Fitting a minibinder to a MarR family regulator

A lone tryptophan sits among phenylalanines and leucines on a helix near the end of our target, a MarR family DNA-binding transcriptional regulator from Methanosarcinales.

The target sequence: MPAQLSFEKVDKYYQKILTKNEKLEKYADVSFSSFSYLMVVRSLSNPTISELASAMDVKKPSASTMVRKLVDMGLLETERSVSDKRVCKLILSVEGNEVIELGRSADDLFFGKIAEILDDNEFEVFAGLWEKITSNLEGERGK

The starting 69-residue minibinder: MDEAFERVERRIERNMDAESRREAQEAVEAIRREAERVEREGGPNADLELLVLLVALIFISHMRFFFPR

This is the structural model for those sequences.
Amino acid sequence: MPAQLSFEKVDKYYQKILTKNEKLEKYADVSFSSFSYLMVVRSLSNPTISELASAMDVKKPSASTMVRKLVDMGLLETERSVSDKRVCKLILSVEGNEVIELGRSADDLFFGKIAEILDDNEFEVFAGLWEKITSNLEGERGK
Amino acid sequence: MDEAFERVERRIERNMDAESRREAQEAVEAIRREAERVEREGGPNADLELLVLLVALIFISHMRFFFPR
Repeated sequence: MPAQLSFEKVDKYYQKILTKNEKLEKYADVSFSSFSYLMVVRSLSNPTISELASAMDVKKPSASTMVRKLVDMGLLETERSVSDKRVCKLILSVEGNEVIELGRSADDLFFGKIAEILDDNEFEVFAGLWEKITSNLEGERGK
Repeated sequence: MDEAFERVERRIERNMDAESRREAQEAVEAIRREAERVEREGGPNADLELLVLLVALIFISHMRFFFPR
């Protein structure tokens, strides 16, 4: 019973954050696999598909398929390398960067509220468990 | 936790295309297995573990791209 009540209250609070930002509704169809790819592209600063596949720990054909989907959605762009025109670099579009920033802003607000409620030790445990669970969820899908 | 999973699964079915739905359902199932383990085994951090799983369910059900790496 307490867990069910907590779900509704927490869910409504997160929903309030999301609904206050109309731009987030525009990207509702972005999967968390897609989002993870965008984050890694940003962190690697214009990677090749091979570099992205390595960082994501996936096979190159799988990365290539996801890259095509993200280009079709307008969230990634490709650019030929100046030093080797046979190599294409992946660049976040303006909309791809916007998706990342909107998601981070919403998550920052949500986790910030949790950090206010939990004491520092409790939040450290929470954050560690969150990283563990999200990493395992990505690993299971990647197989 | 059972009603939370039912609500999340209905939201996924209503709001997601087939590819996204399949990805989300796999993640929900993984979370269900972990929640059952935590409830069965308990432990000093069981309440926090369940809270984390609840938050993960909420993220999956609303916006998949809020589930960072």

Every structure and change in binding described here is computed, not measured.

The tryptophan is W130, and the binder's third helix lies across it, also reaching target residues F7, Y14, F110 and F126. In each round, a script mutates the working design, the best one so far. Mutated positions always belong to the binder.

Q: Round 1 tries E26L, H62R and F66I. E26 has no lasting contact, H62 hydrogen-bonds to target D11, and F66 rests against target L24 and G103. What happens?

A: Computed binding is about level, and the mutations are dropped. The binder shifts, its R62 forming a salt bridge with target D11 and its I66 meeting target L18. The new contacts may simply offset the old.

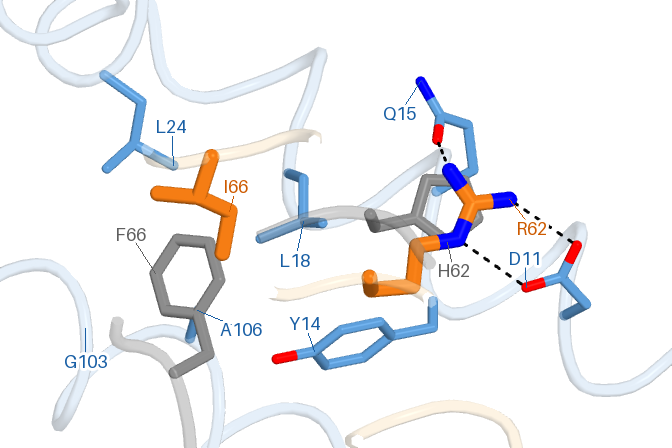
H62R and F66I near target D11, Y14, L18 and L24, with old side chains gray, new ones orange and target residues blue. Here and below, any dashes link polar atoms that lie close in one sampled model; the discussion ignores those that don't recur across predictions.

Q: Round 2 puts R64E and F67H in the binder's tail. R64 grazes target A28, F32 and F35, while F67 lies against target F32, W130 and T134. How does the pair fare?

A: It is expected to reduce affinity sharply, and no reliable bound structure emerges. Histidine may suit those aromatic neighbors poorly, though the charge reversal could also matter.

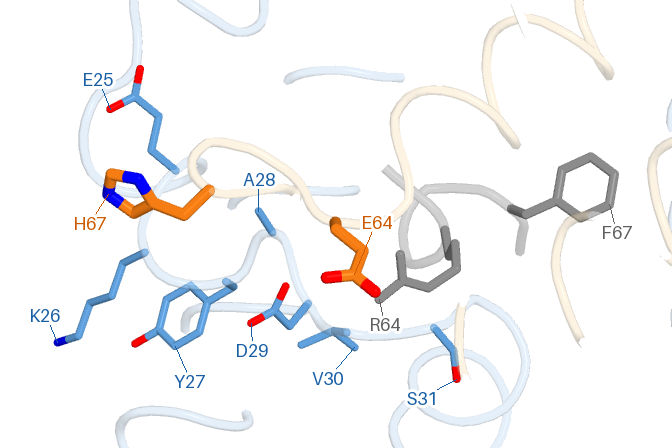
R64E and F67H laid onto the earlier pose, beside target E25 through S31.

Q: Round 3 combines R7V, I60R and R64A. In the first helix, R7 touches target F7 and pairs with target E8. I60 has no steady partner, and R64 only glancing ones. What follows?

A: Computed binding goes down, and the binder's placement is uncertain. With no dependable contacts to inspect, the cause stays open.

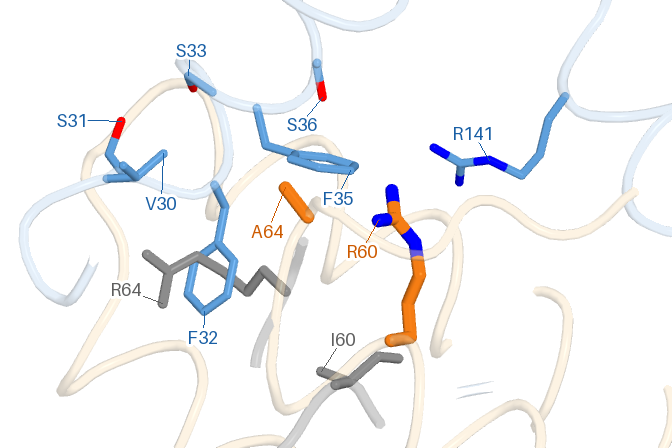
R64A and I60R near target F32, F35, S36 and R141.

Q: Round 4 brings A27F and V52W. A27, in the second helix, skims target L137, and V52 nestles among target F126, L129, W130 and I133. What do larger side chains do?

A: This is expected to be a much weaker binder, with no convincing fit. Tryptophan probably crowds the space valine fills, although A27F may contribute.

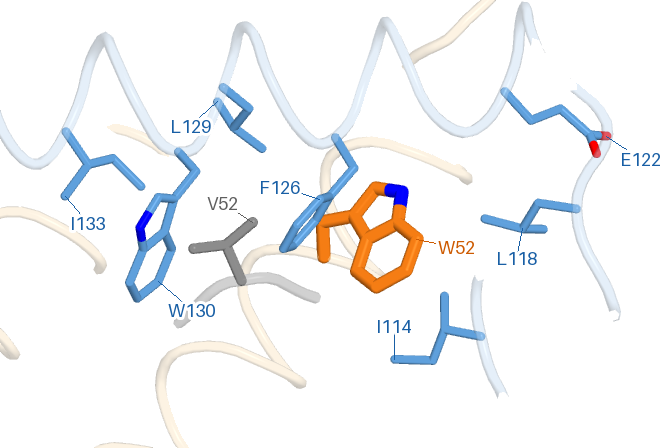
V52W among target F126, L129, W130 and I133.

Q: Round 5 makes M63G and F65P just past the third helix. M63 brushes target A28, and F65 brushes target V30, S31, F32 and F35. Which way does binding move?

A: Computed binding goes up, and both mutations enter the working design. Binder P65 settles against target F32, F35, S36 and M39, while binder E19 and S20 gain hydrogen bonds to target S33. Flexible glycine and rigid proline may together help the tail turn.

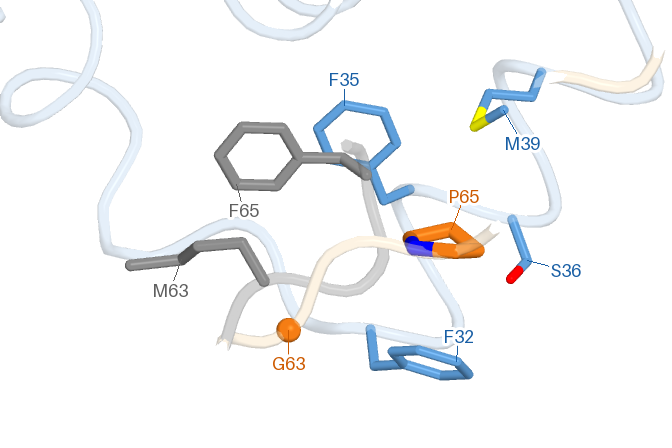
M63G and F65P by target F32, F35, S36 and M39, with the old binder laid onto the new pose.

Q: Round 6 tests D17E, A24I and L48K. The old residues respectively graze target S31, touch target F32 and lean on target V125. What is the effect?

A: The trio is expected to reduce affinity. Binder I24 still meets target F32, but E17 has no steady partner, K48 scarcely reaches the target, and binder L51 loses target F126. A charge on this hydrophobic stretch is a plausible cause.

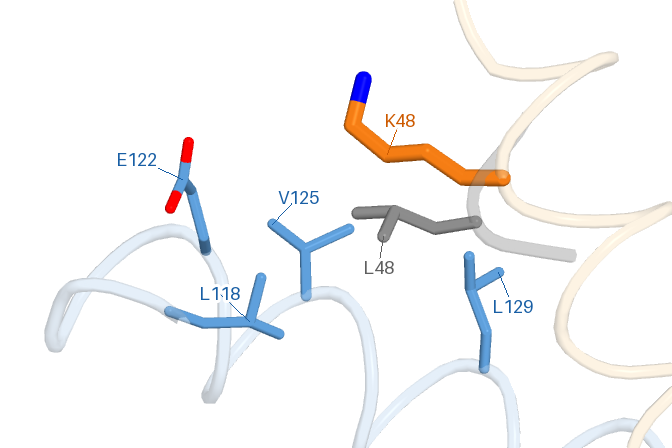
L48K beside target L118, E122, V125 and L129.

Q: Round 7 pairs L51A with F66Y. L51 touches target F126, and F66 now lies against target W130, T134 and L137. How does this compare?

A: The variant is expected to be a weaker binder. Tyrosine keeps the same partners, but alanine loses its contact, and hydrogen bonds to target S31 and S33 disappear. The shorter side chain likely leaves a gap.

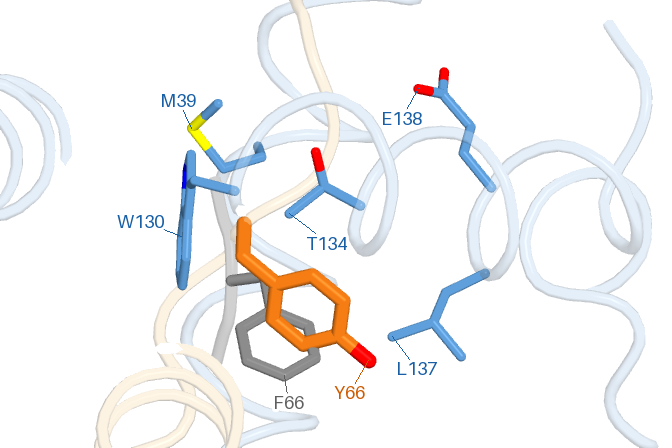
F66Y near target W130, T134, L137 and E138.

Q: Round 8 introduces R11N and I58R. R11 forms a salt bridge with target D11, and I58 sits among target F7, V10, D11 and Y14. What results?

A: Computed binding goes down steeply, leaving no trustworthy pose. Burying arginine, losing the salt bridge, or both could be responsible.

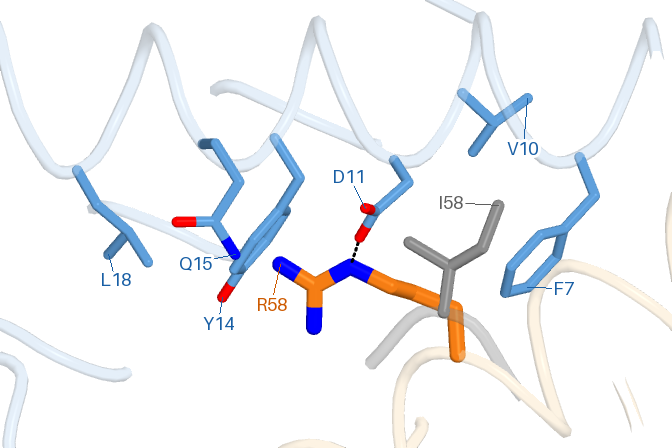
I58R among target F7, V10, D11 and Y14.

Q: Round 9 makes only E23R. This second-helix glutamate pairs with target R141, touches target F32 and hydrogen-bonds to target S33 and S36. Does reversing its charge matter?

A: Predicted affinity hardly changes, so E23 stays. The arginine sits near the like charge of target R141, but binder E19 finds target V58 and S62, perhaps compensating.

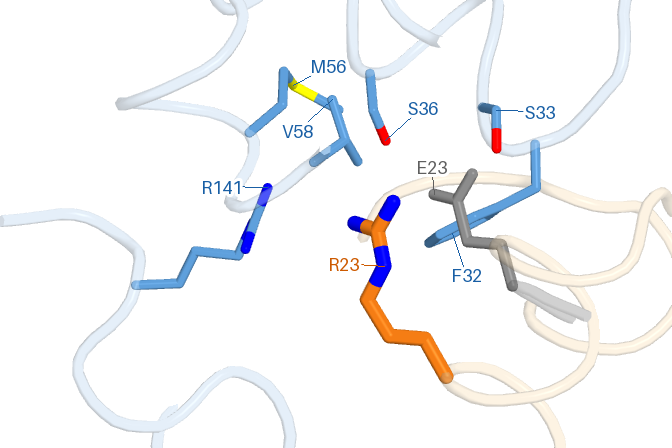
E23R near target F32, S33, S36 and R141.

Q: Round 10 changes the binder's end residue with R69M. The arginine makes only passing contact with target E131. What does methionine do?

A: It is expected to enhance affinity and joins the working design. M69 tucks among target F111, F123, F126, A127 and W130, and its backbone hydrogen-bonds to target E131. A flexible, nonpolar side chain seems to suit this aromatic pocket, where a charge would be costly to bury.

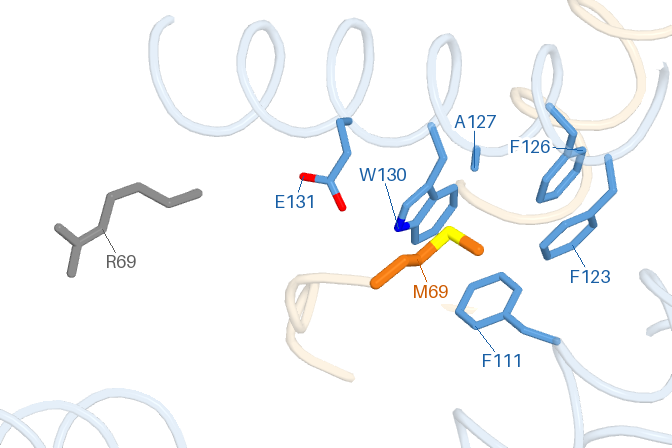
R69M among target F111, F123, F126 and W130, with the old binder laid onto the new pose.

Q: Round 11 tries V8F and F59D. V8 touches target F7, while F59 reaches from the third helix to target Y14, D107, F110, F111 and W130. How does binding respond?

A: The pair is expected to reduce affinity greatly, and the complex cannot be modelled with confidence. Aspartate removes a ring and would put negative charge beside target D107, a likely problem, though V8F is not tested separately.

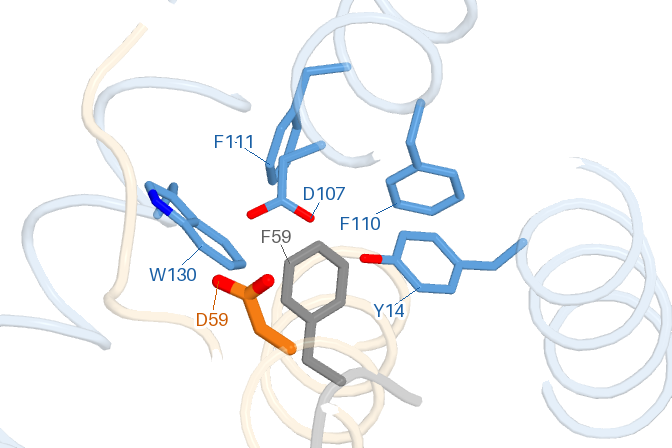
F59D among target Y14, D107, F110, F111 and W130.

Q: Round 12 combines E23D and L51E. E23 pairs with target R141, and L51 contacts target L5 and F126. What comes of it?

A: Computed binding goes down. Binder D23 loses the salt bridge, and E51 only grazes target A3. Since position 23 tolerated arginine earlier, suspicion falls mainly on the lost leucine.

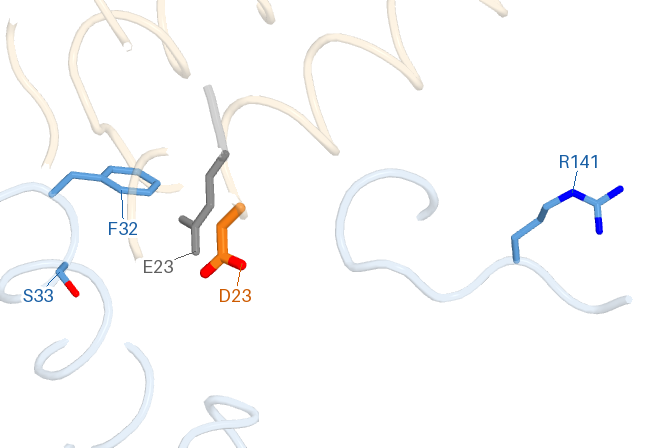
E23D near target F32, S33 and R141.

Q: Round 13 makes R7F alone, replacing the arginine that touches target F7 and pairs with target E8. What changes?

A: Computed binding stays about the same, and the working design keeps its arginine. The new ring meets target F7, as does binder L57, so nonpolar contact may balance the lost salt bridge.

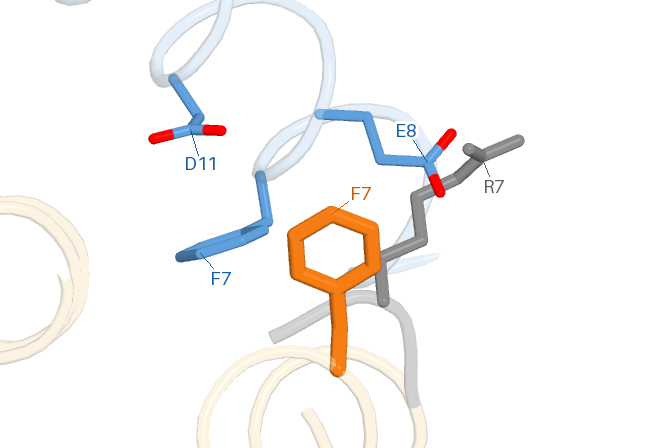
R7F beside target F7, E8 and D11.

Q: Round 14 applies R11K, I58P and F59Y. R11 pairs with target D11, while I58 and F59 cover the target surface from F7 and Y14 to W130. How do these fare?

A: The result is expected to be a far weaker binder, with no dependable placement. Proline may disrupt the third helix, and tyrosine's hydroxyl may be hard to bury, but the three effects cannot be separated.

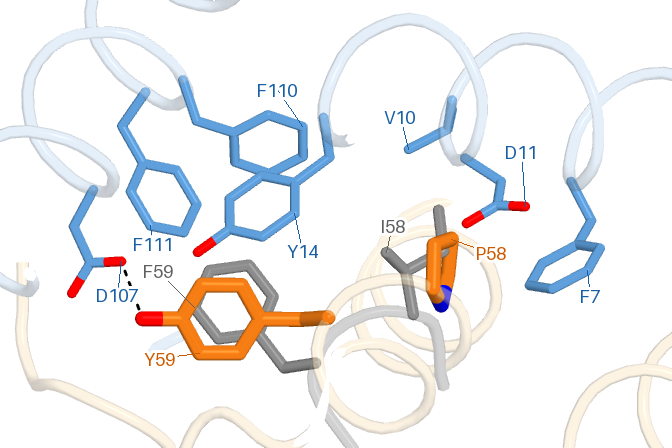
I58P and F59Y near target F7, Y14, D107 and F110.

Q: Round 15 tests H62Q. The histidine hydrogen-bonds to target D11 and rests against target Y14, Q15 and L18. What does glutamine bring?

A: It is expected to reduce affinity. Q62 keeps target Y14 and L18 but loses the other contacts. Arginine engaged target D11 in round 1 with no overall loss, suggesting that this polar link matters.

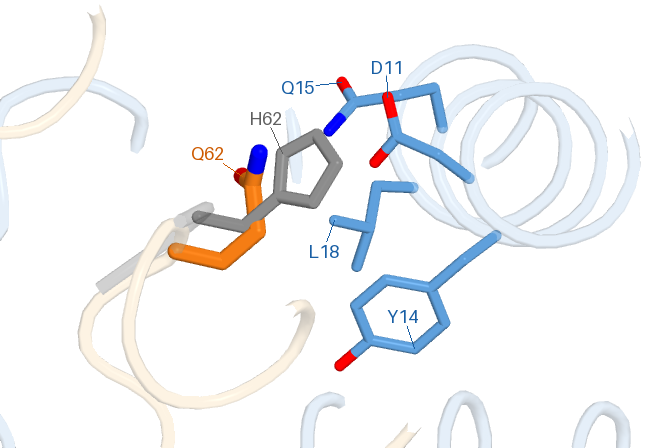
H62Q beside target D11, Y14, Q15 and L18.

Q: Round 16 makes V52L, F59V and G63M. V52 and F59 both touch target W130 and its neighbors, while G63 skims target F32. What is the outcome?

A: Computed binding goes down dramatically, and no clear binding mode remains. All three replacements are nonpolar, which suggests that size and shape matter too, without singling out one mutation.

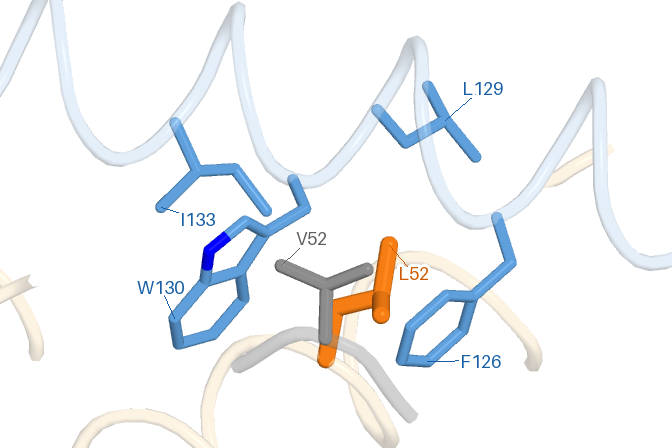
V52L among target F126, L129, W130 and I133.

Q: Round 17 combines R7F with A27I and P68M. R7 contacts target F7 and E8, A27 grazes target L137, and P68 grazes target E131. Where does this lead?

A: The combination is expected to enhance affinity greatly, and all three are kept. Binder F7 meets target F7, and I27 reaches target F32 and R141. M68 lies against target E131, its backbone hydrogen-bonding to target R104. Because R7F alone changed little, the gain probably involves added bulk at 27, a freer tail at 68, or both.

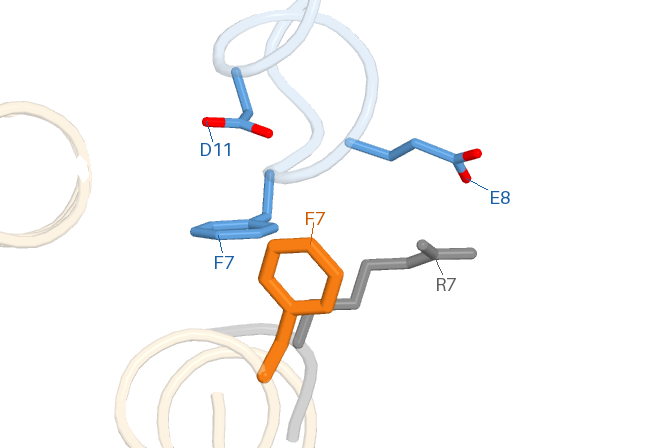
R7F with target F7, E8 and D11.

The best design carries R7F, A27I, M63G, F65P, P68M and R69M, and is expected to be a much stronger binder than the start, with a confidently predicted interface.

Its sequence: MDEAFEFVERRIERNMDAESRREAQEIVEAIRREAERVEREGGPNADLELLVLLVALIFISHGRPFFMM

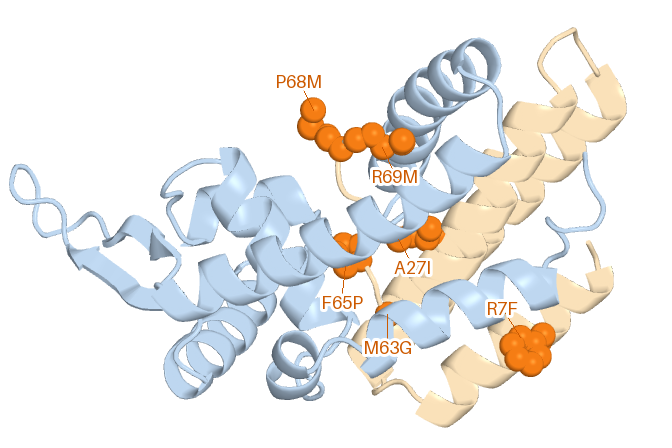
The final complex, with the target pale blue, the binder pale orange and side chains that differ from the start as orange spheres.

For this target, the predictions favor a closely fitted hydrophobic helix. Binder L48 and L51 cover the patch around target V125 and F126, compact V52 and aromatic F59 flank target W130, and I58 meets target F7 and Y14. At the helix's end, binder position 62 appears to need a side chain that can bond to target D11.

Beyond that helix, they favor methionine at binder position 69, in the target's aromatic pocket. Binder G63 with P65, and I27 with M68, are supported only in combination, while positions 7 and 23 show some tolerance. The changes to avoid, judging mostly from grouped mutations, are charges at binder positions 48, 51, 58 and 59, extra bulk at 52, smaller side chains at 51 or 59, and proline within the binding helix.